# Fitting a nanobody to a charged helical surface

A surface crowded with charged side chains poses a chemical problem: its groups are already well solvated, so a binder must repay the cost of displacing water. The site studied here, on a bacteriophage HK97-gp10 tail component from Bacillota, was mostly helical and rich in glutamate and arginine, with a few nonpolar residues among them.

Target sequence: MELININDLAAALAEELQNYSANAADEIKKAVDIVADEVNQEIKNHITFKQRPGGKYVKAFRLKTSYESKFDKRKTWYVADGQHRLTHLLENGHALCQGGRAGAFPHIKYGEELAQERMEELAREAIEDANRR

Starting nanobody: QVQLVESGGGLVQAGGSLRLSCAASGSTFTPNRMGWYRQAPGKQRDFLAVISIFGRTEYADSVKGRFTISRDNAKNTAYLQMNSLKVEDTAVYYCAAPWGSRSDLDYWGQGTQVTVSS

Backbone model:
Amino acid sequence: MELININDLAAALAEELQNYSANAADEIKKAVDIVADEVNQEIKNHITFKQRPGGKYVKAFRLKTSYESKFDKRKTWYVADGQHRLTHLLENGHALCQGGRAGAFPHIKYGEELAQERMEELAREAIEDANRR
Amino acid sequence: QVQLVESGGGLVQAGGSLRLSCAASGSTFTPNRMGWYRQAPGKQRDFLAVISIFGRTEYADSVKGRFTISRDNAKNTAYLQMNSLKVEDTAVYYCAAPWGSRSDLDYWGQGTQVTVSS
């Protein structure tokens, strides 16, 4: 099952946040929600393969909160409704029964790259805001 | 790339109100900050207000208490509610956003005219 975990930054950064105000922790949790939505949209923007009428694959994209506490929040992006079996085949290509190979259509990796970059950016923004007050 | 489009400007009587909108497009991710500036003829562009992606706001002293900045991250849109308008508020109003992690890169809208008559 292909998953993107939009979770907290490295443990050292999480410990640093405990030394700042509760406002920084709240803003980091908001950042997880913001980045989750950006990931979902980024993956959709990188759909280059032809979809069946109705767009069942894209309509099966889901976000869920996989963990939440006072100082931590984690969200998971995934593909539901039996469509998850297509993710590996589409992302990486696959061998054909009669020989040859279907080409790859990367889309999920762009969401993973965005999640890493944006979580770091927004965590830094939250720490800077906390330091001003 | 990123495009910012202002709307909601126009002519209003002194003491009146206007609400400006700034829609950001051309990127998947939400701007880290969005701000409002204005420029009257022959003057430098003045800072008015800024709002972070988390909703934290800062205002210029000249508009504090009269103007309110807000944003809708789902729509990538910032708003400036302007109350108790004065003739000296007459200017072209600009939306600006630093995009991504580069706070020294600014994108500007084309501006919207606000005219306050006595």
């Amino acid at each position: 099952m292909e998953l993107i975990n939009i979770n907290d930054l490295a443990a050292a950064l999480a410990e640093e946040l405990q030394n700042y105000s509760a406002n920084a922790a709240d803003e980091i949790k908001k950042a997880v929600d913001i980045v989750a939505d950006e990931v979902n949209q980024e993956i959709k923007n990188h759909i280059t393969f032809k979809q069946r009428p109705g767009g069942k694959y894209v309509k099966a994209f889901r976000l869920k909160t996989s963990y939440e506490s006072k100082f931590d929040k984690r969200k998971t992006w995934y593909v539901a409704d039996g469509q998850h079996r297509l993710t590996h085949l589409l992302e990486n290509g696959h061998a054909l029964c009669q020989g040859g190979r279907a080409g790859a259509f990367p889309h999920i990796k762009y969401g993973e790259e965005l999640a890493q970059e944006r979580m770091e950016e927004l965590a830094r923004e939250a720490i800077e805001d906390a330091n001003r007050r | 790339q990123v495009q910012l489009v202002e709307s909601g400007g126009g002519l209003v009587q002194a003491g009146g109100s206007l609400r400006l909108s700034c829609a950001a497009s051309g990127s998947t991710f939400t701007p880290n900050r969005m701000g409002w500036y204005r420029q009257a003829p022959g003057k430098q562009r003045d800072f008015l207000a800024v709002i972070s992606i988390f909703g934290r706001t800062e205002y210029a002293d000249s508009v504090k208490g009269r103007f309110t900045i807000s944003r809708d991250n789902a729509k990538n849109t910032a708003y400036l509610q302007m109350n108790s308008l004065k003739v000296e508020d007459t200017a072209v109003y600009y939306c600006a956003a630093p995009w991504g992690s580069r706070s020294d890169l600014d994108y500007w809208g084309q501006g919207t005219q606000v005219t306050v008559s006595s």

All structures and outcomes described here came from model predictions, and none from experiment. Numbering runs sequentially along each chain rather than following an antibody scheme. Each candidate carried substitutions in the nanobody's binding loops (CDR1 to CDR3) and was compared with the parent, the best design up to that point.

## Candidate 1

F29Y and N32D altered CDR1, and S52G altered CDR2. Phe29 had rested against target Glu38 and Arg118, Asn32 had hydrogen-bonded to Arg118, and Ser52 had grazed Glu125 and Asp129.

The prediction was essentially a tie, so the parent stayed. Tyr29 met target Leu114 and Arg118, Asp32 formed a salt bridge with Arg118, and Gly52 had no lasting contact. Desolvating the new charge may have offset its benefit.

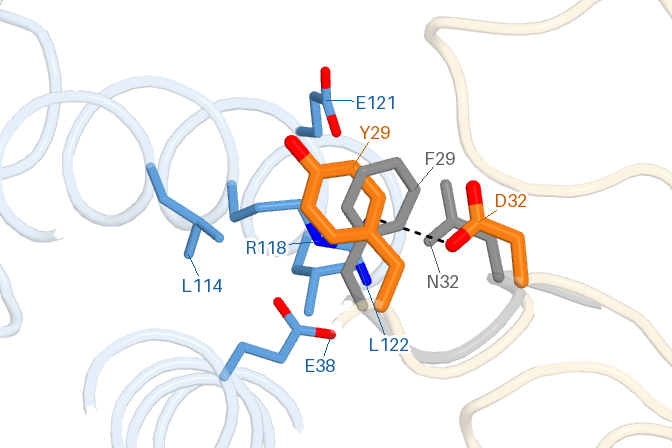
F29Y and N32D near target Glu38, Leu114 and Arg118, with old side chains gray, new ones orange and target residues blue. Here and below, any dashes link polar atoms that lie close in one sampled model; some don't hold up in repeat predictions, and the text doesn't count them.

## Candidate 2

N32L removed the hydrogen bond to target Arg118, while R102G removed a CDR3 side chain with no steady partner.

The score hardly moved, and neither was kept. Leu32 lay against target Leu122 and Gly102 remained free, suggesting an even trade of polar for nonpolar contact.

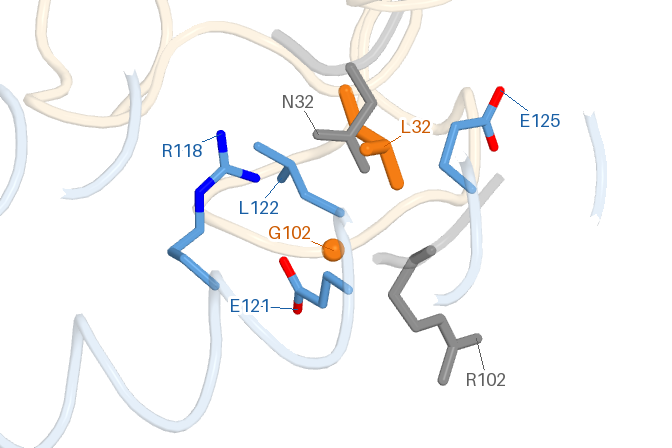
N32L and R102G, with target Arg118, Glu121, Leu122 and Glu125.

## Candidate 3

F29E, T30S and N32W all fell in CDR1. Phe29 and the Thr30 backbone had engaged target Glu38 and Arg118, and Asn32 had bonded to Arg118.

This candidate came out far behind in the prediction, with no reliable placement on the target. A carboxylate near target Glu38 or crowding by tryptophan could have been responsible.

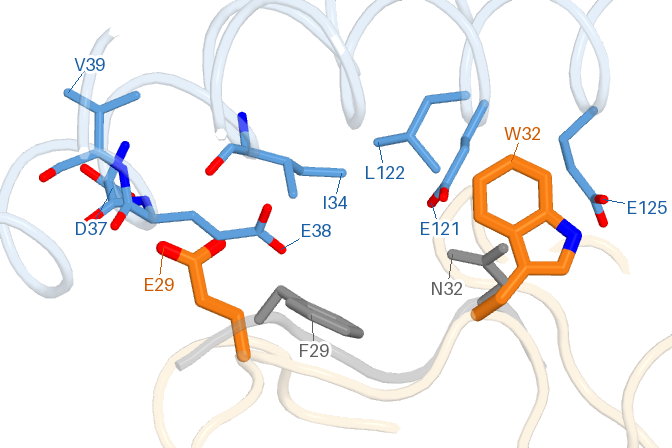
N32W and F29E laid onto the parent's pose, near target Glu38, Glu121 and Leu122.

## Candidate 4

F29M and T30F changed the same CDR1 pair facing target Glu38 and Arg118. I53R replaced a CDR2 residue nestled against target Ile34 and Leu122.

The combination was computed to be strongly unfavorable, and its binding mode was uncertain. Placing a charge on that nonpolar patch was a plausible cause.

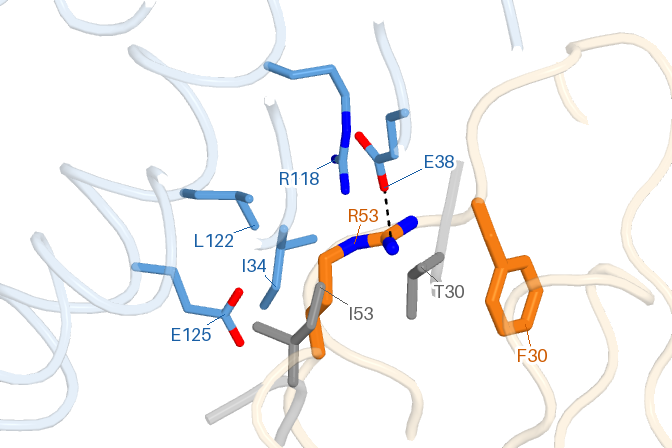
I53R and T30F beside target Ile34, Glu38, Arg118 and Leu122.

## Candidate 5

S52T, I53E and R56Y reworked CDR2. Ser52 had been marginal, Ile53 had covered target Ile34 and Leu122, and Arg56 had formed a salt bridge with Asp129 while lying near Arg133.

By the score, the result was greatly inferior, and no trustworthy complex emerged. Charging position 53 and sacrificing the salt bridge may both have hurt.

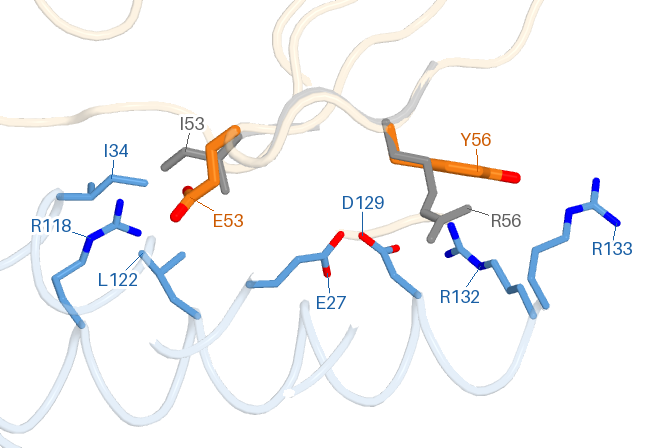
R56Y and I53E laid onto the parent's pose, with target Ile34, Leu122, Asp129 and Arg133.

## Candidate 6

F54I in CDR2 accompanied G100R and S101N in CDR3. Phe54 had sat among target Glu27, Lys30, Ala31, Leu122, Glu125 and Ala126. Gly100 had brushed target Glu121, to which Ser101 hydrogen-bonded.

The prediction put this candidate far behind and could not dock it convincingly. Isoleucine perhaps failed to span the helical surfaces that the ring had bridged.

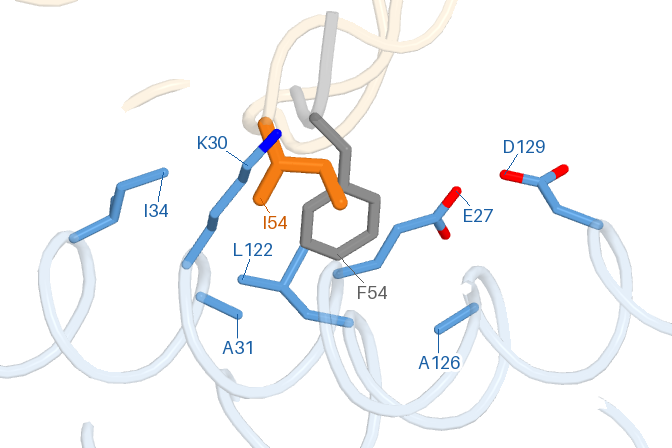
F54I among target Glu27, Lys30, Ala31, Leu122 and Ala126.

## Candidate 7

T28D, F29L and S101R came together. Thr28 had hydrogen-bonded to target Glu42, Phe29 had touched Glu38 and Arg118, and Ser101 had bonded to Glu121.

The candidate scored level with the parent, which was retained. Asp28 bonded to target Asn45 but approached the like-charged Glu42, Leu29 added contact with Leu114, and Arg101 paired with Glu117. Gains and repulsion may have cancelled.

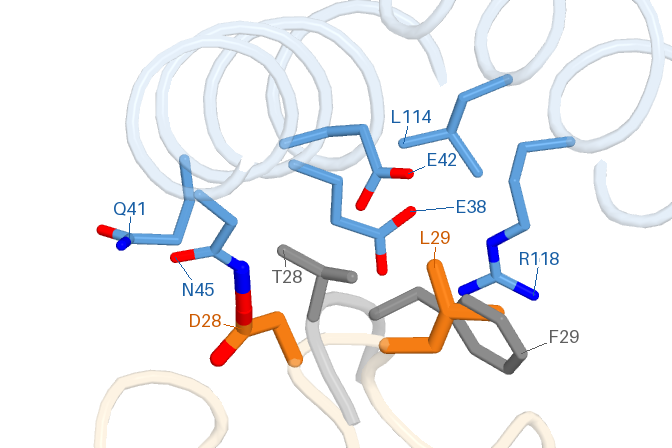
T28D and F29L near target Glu38, Glu42, Asn45, Leu114 and Arg118.

## Candidate 8

F29V shrank the side chain against target Glu38 and Arg118, and S101P removed the hydroxyl facing Glu121.

This pair came out ahead in the prediction and became the parent. Val29 preserved both contacts, and Pro101 leaned on target Glu121 without a hydrogen bond. Nanobody Thr28 additionally reached target Glu38 and Asn45. A closer CDR1 fit or a stiffer CDR3 could explain the gain.

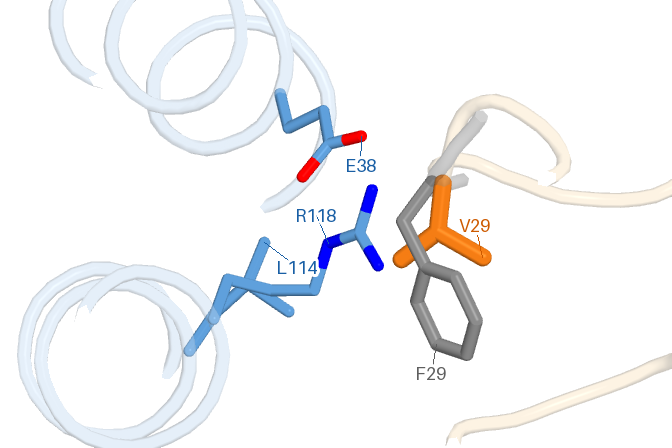
F29V with target Glu38, Leu114 and Arg118.

## Candidate 9

The substitutions were T28F, N32P and F54I. Thr28 had hydrogen-bonded to target Glu42 and Asn45, Asn32 had bonded to Arg118 and Glu121, and Phe54 had bridged the surfaces around Ala31 and Ala126.

The trio was far inferior by the score, leaving no dependable pose. Lost hydrogen bonds, a proline-constrained backbone and the missing ring were all possible causes.

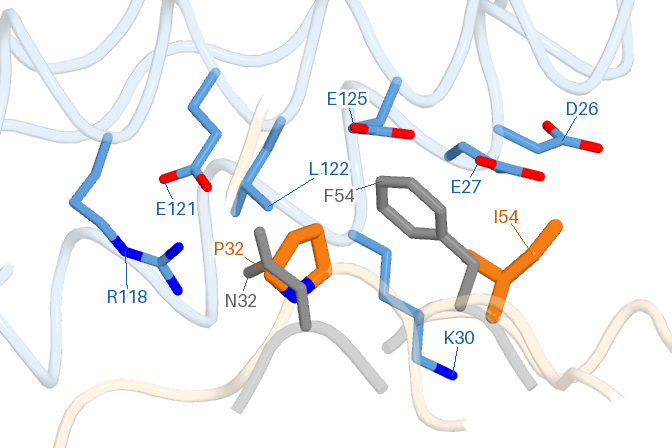
F54I and N32P with target Glu27, Lys30, Arg118 and Leu122.

## Candidate 10

R33T removed a CDR1 salt bridge to target Glu125, S52A trimmed a marginal contact, and F54W enlarged the ring beside target Ala31 and Ala126.

The computed effect was strongly unfavorable, and the docking became doubtful. Tryptophan may have been too large, although losing the arginine could equally have mattered.

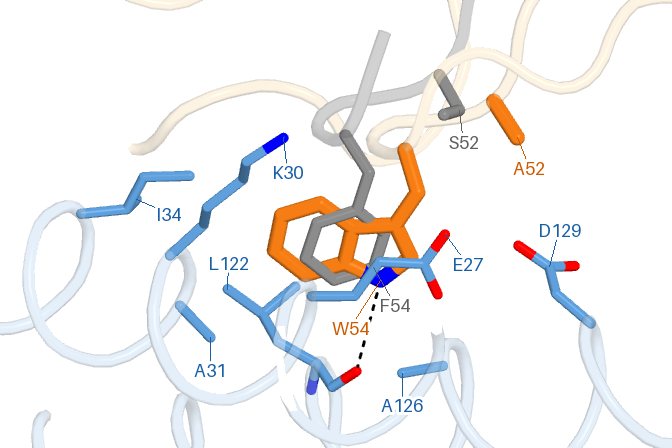
F54W and S52A near target Lys30, Ala31, Leu122 and Ala126.

## Candidate 11

T30Y joined N32L and R102G. Thr30 had bonded through its backbone to target Glu38 and Arg118, with another bond to Glu38. Asn32 had bonded to Arg118 and Glu121, and Arg102 had no regular partner.

The candidate proved superior by the score, and all three were carried forward. Tyr30 kept the backbone bonds and laid its ring against target Ile34 and Glu38. Leu32 met target Glu121 and Leu122, and Phe54 also reached Ile34. The other two substitutions had been neutral in candidate 2, which pointed to the tyrosine's added nonpolar coverage, though that test used a different parent.

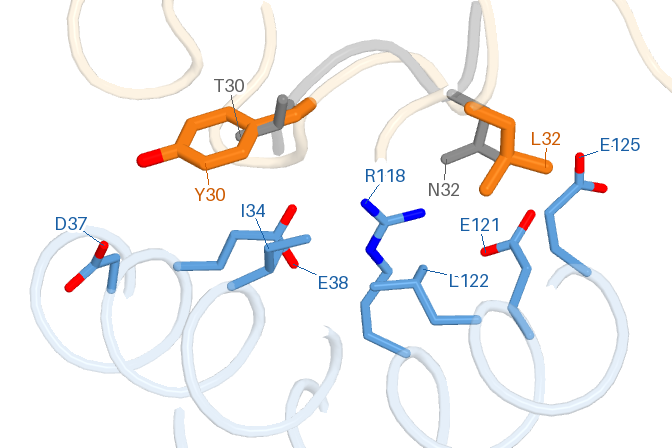
T30Y and N32L with target Ile34, Glu38, Arg118, Glu121 and Leu122.

## Candidate 12

R33Y, R56S and P101S touched all three loops. Arg33 had paired with target Glu125 near Arg132, Arg56 had lain against Arg133, and Pro101 now lacked a steady contact.

The candidate fell far behind in the prediction, without a credible binding mode. Both arginines had neighbored like charges, but removing them probably cost attraction to a largely acidic surface.

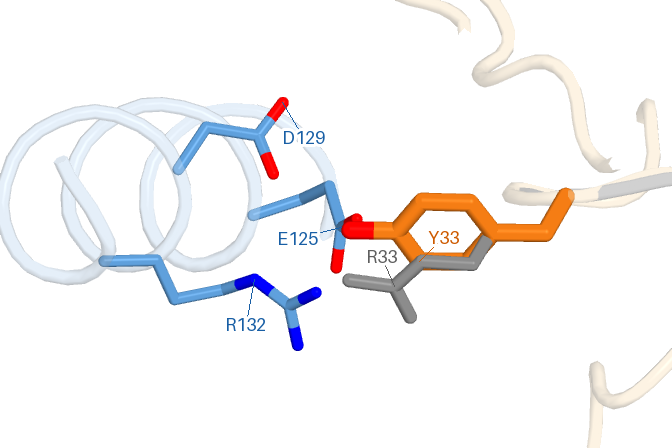
R33Y laid onto the parent's pose, beside target Glu125, Asp129 and Arg132.

## Candidate 13

T28H, F54I and P101K were combined. Thr28 had bonded to target Glu42 and Asn45, Phe54 had made broad contact that included a backbone bond to target Lys30, and Pro101 had been free.

The score marked this as greatly inferior, and the complex was unresolved. F54I had now appeared in three large losses, implicating the missing ring without isolating it.

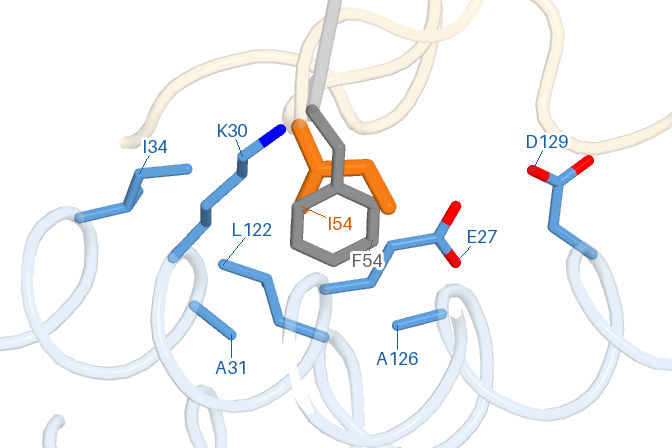
F54I with target Lys30, Ala31, Ile34, Leu122 and Ala126.

## Candidate 14

T28A removed the hydroxyl facing target Glu42 and Asn45, L32P replaced the leucine against Glu121 and Leu122, and P101G loosened a position without steady contact.

These were computed to be highly unfavorable. Ala28 still touched target Gln41 and Glu42 but made no hydrogen bonds, Pro32 only skimmed Glu121 and Glu125, and Gly101 stayed unengaged. CDR1 had apparently lost both polar anchoring and nonpolar contact.

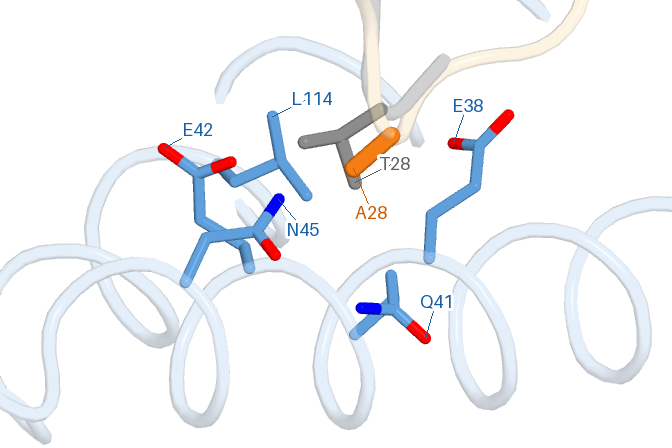
T28A near target Glu38, Gln41, Glu42 and Asn45.

## Candidate 15

P98N, W99Y and G100T rewrote a CDR3 stretch that had no sustained contact with the target.

The prediction placed this candidate ahead, making it the parent. The new residues also stayed clear of the target. Elsewhere, Leu32 gained contact with target Glu125, Arg33 with Arg132, and Pro101 with Glu121, while Thr28 lost Glu38, Gln41 and Asn45. The contacts gave no clear explanation; loop shape may have contributed.

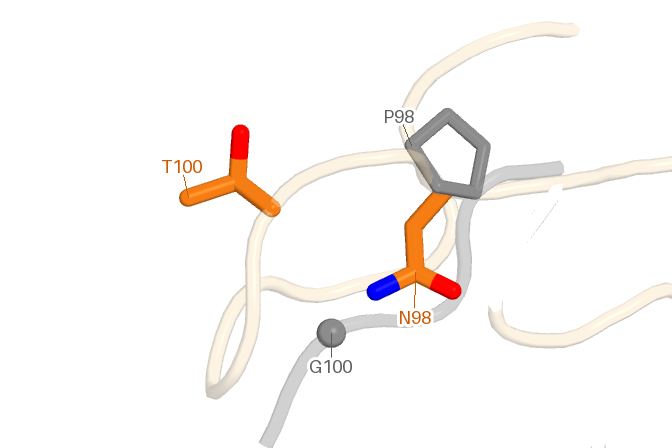
G100T and P98N, with the old binder laid onto the new pose and no target residue close enough to draw.

## Candidate 16

F54R replaced the ring touching target Ala31, Ile34, Leu122 and their neighbors. R56Q removed a salt bridge to target Asp129.

This pair was inferior by the score. Arg54 formed salt bridges with target Glu27 and Asp129 but lost Ala31, Ile34 and Leu122, while Gln56 made only glancing contacts. The new ion pairs seemingly could not repay those losses.

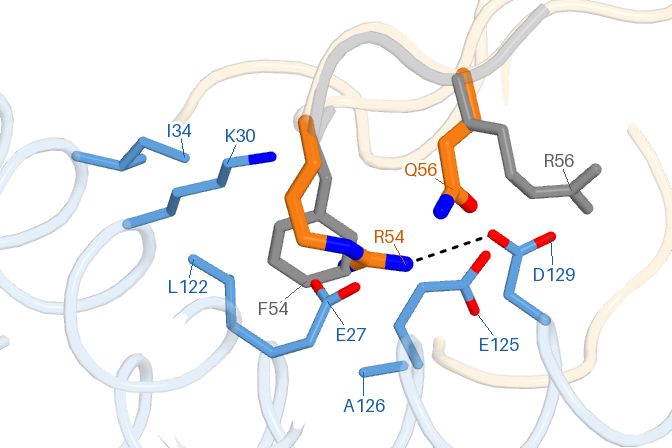
F54R and R56Q with target Glu27, Ile34, Leu122 and Asp129.

## Candidate 17

Y30N and L32H made CDR1 more polar. Tyr30 had covered target Ile34 and Glu38, and Leu32 had rested against Glu125.

The candidate came out behind in the prediction. Asn30 retained the backbone bonds but not the ring's contacts, and His32 hydrogen-bonded to target Arg118 and Glu125. Nonpolar coverage again appeared more valuable than added polar bonds.

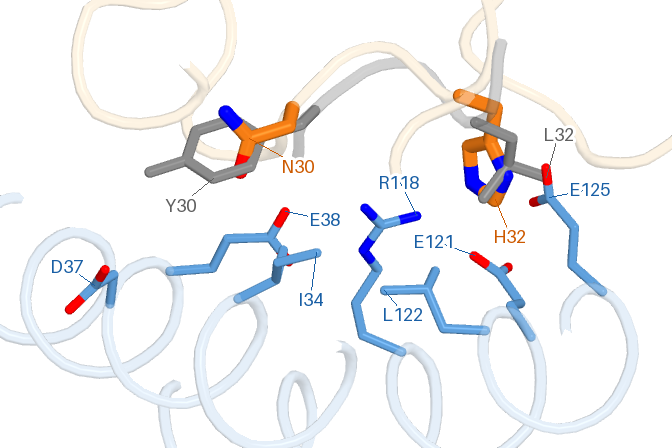
Y30N and L32H with target Ile34, Glu38, Arg118 and Glu125.

## Candidate 18

I53F enlarged the residue against target Ile34 and Leu122, while P101D replaced the proline touching Glu121 and Arg124.

The computed outcome was strongly unfavorable, with no reliable pose. Crowding at position 53 or an acid near target Glu121 could have been the cause.

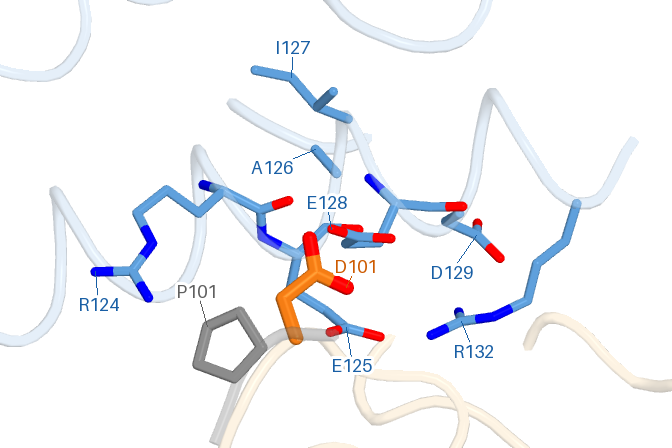
P101D laid onto the parent's pose, with target Arg124, Glu125 and Glu128.

## What the predictions favored

Candidate 15 was the best design, carrying F29V, T30Y, N32L, P98N, W99Y, G100T, S101P and R102G. It was far superior to the start by the score, although confidence in its predicted interface was only moderate.

Final nanobody: QVQLVESGGGLVQAGGSLRLSCAASGSTVYPLRMGWYRQAPGKQRDFLAVISIFGRTEYADSVKGRFTISRDNAKNTAYLQMNSLKVEDTAVYYCAANYTPGSDLDYWGQGTQVTVSS

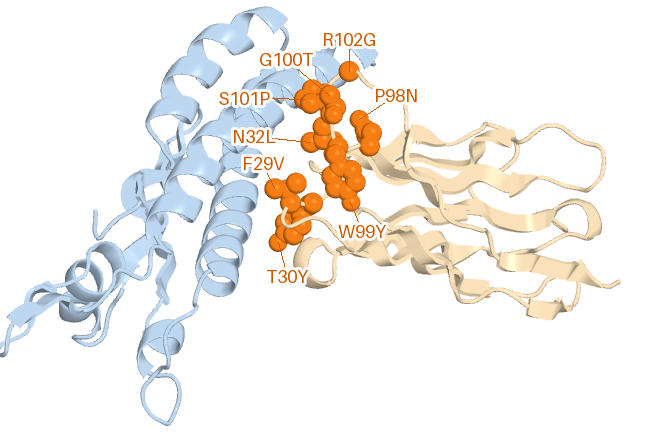
The final complex, with the target pale blue, the nanobody pale orange and side chains differing from the start as orange spheres.

The predictions favored a nonpolar core over target Ala31, Ile34, Leu122 and Ala126, supplied by nanobody Ile53 and Phe54 and extended by Tyr30. Around it they favored compact Val29, nonpolar Leu32 and Pro101, and backbone bonds from position 30 to target Glu38 and Arg118. At the edges, Thr28 offered a hydrogen bond to target Glu42, and Arg56 a salt bridge to Asp129. Arg33 was also retained, although its salt bridge was absent from the final model.

Because substitutions always came in groups, these individual preferences remained inferences. The predictions argued against charging or resizing positions 53 and 54, putting proline at 32, removing the arginines at 33 and 56, and trading nonpolar coverage for extra polar contacts.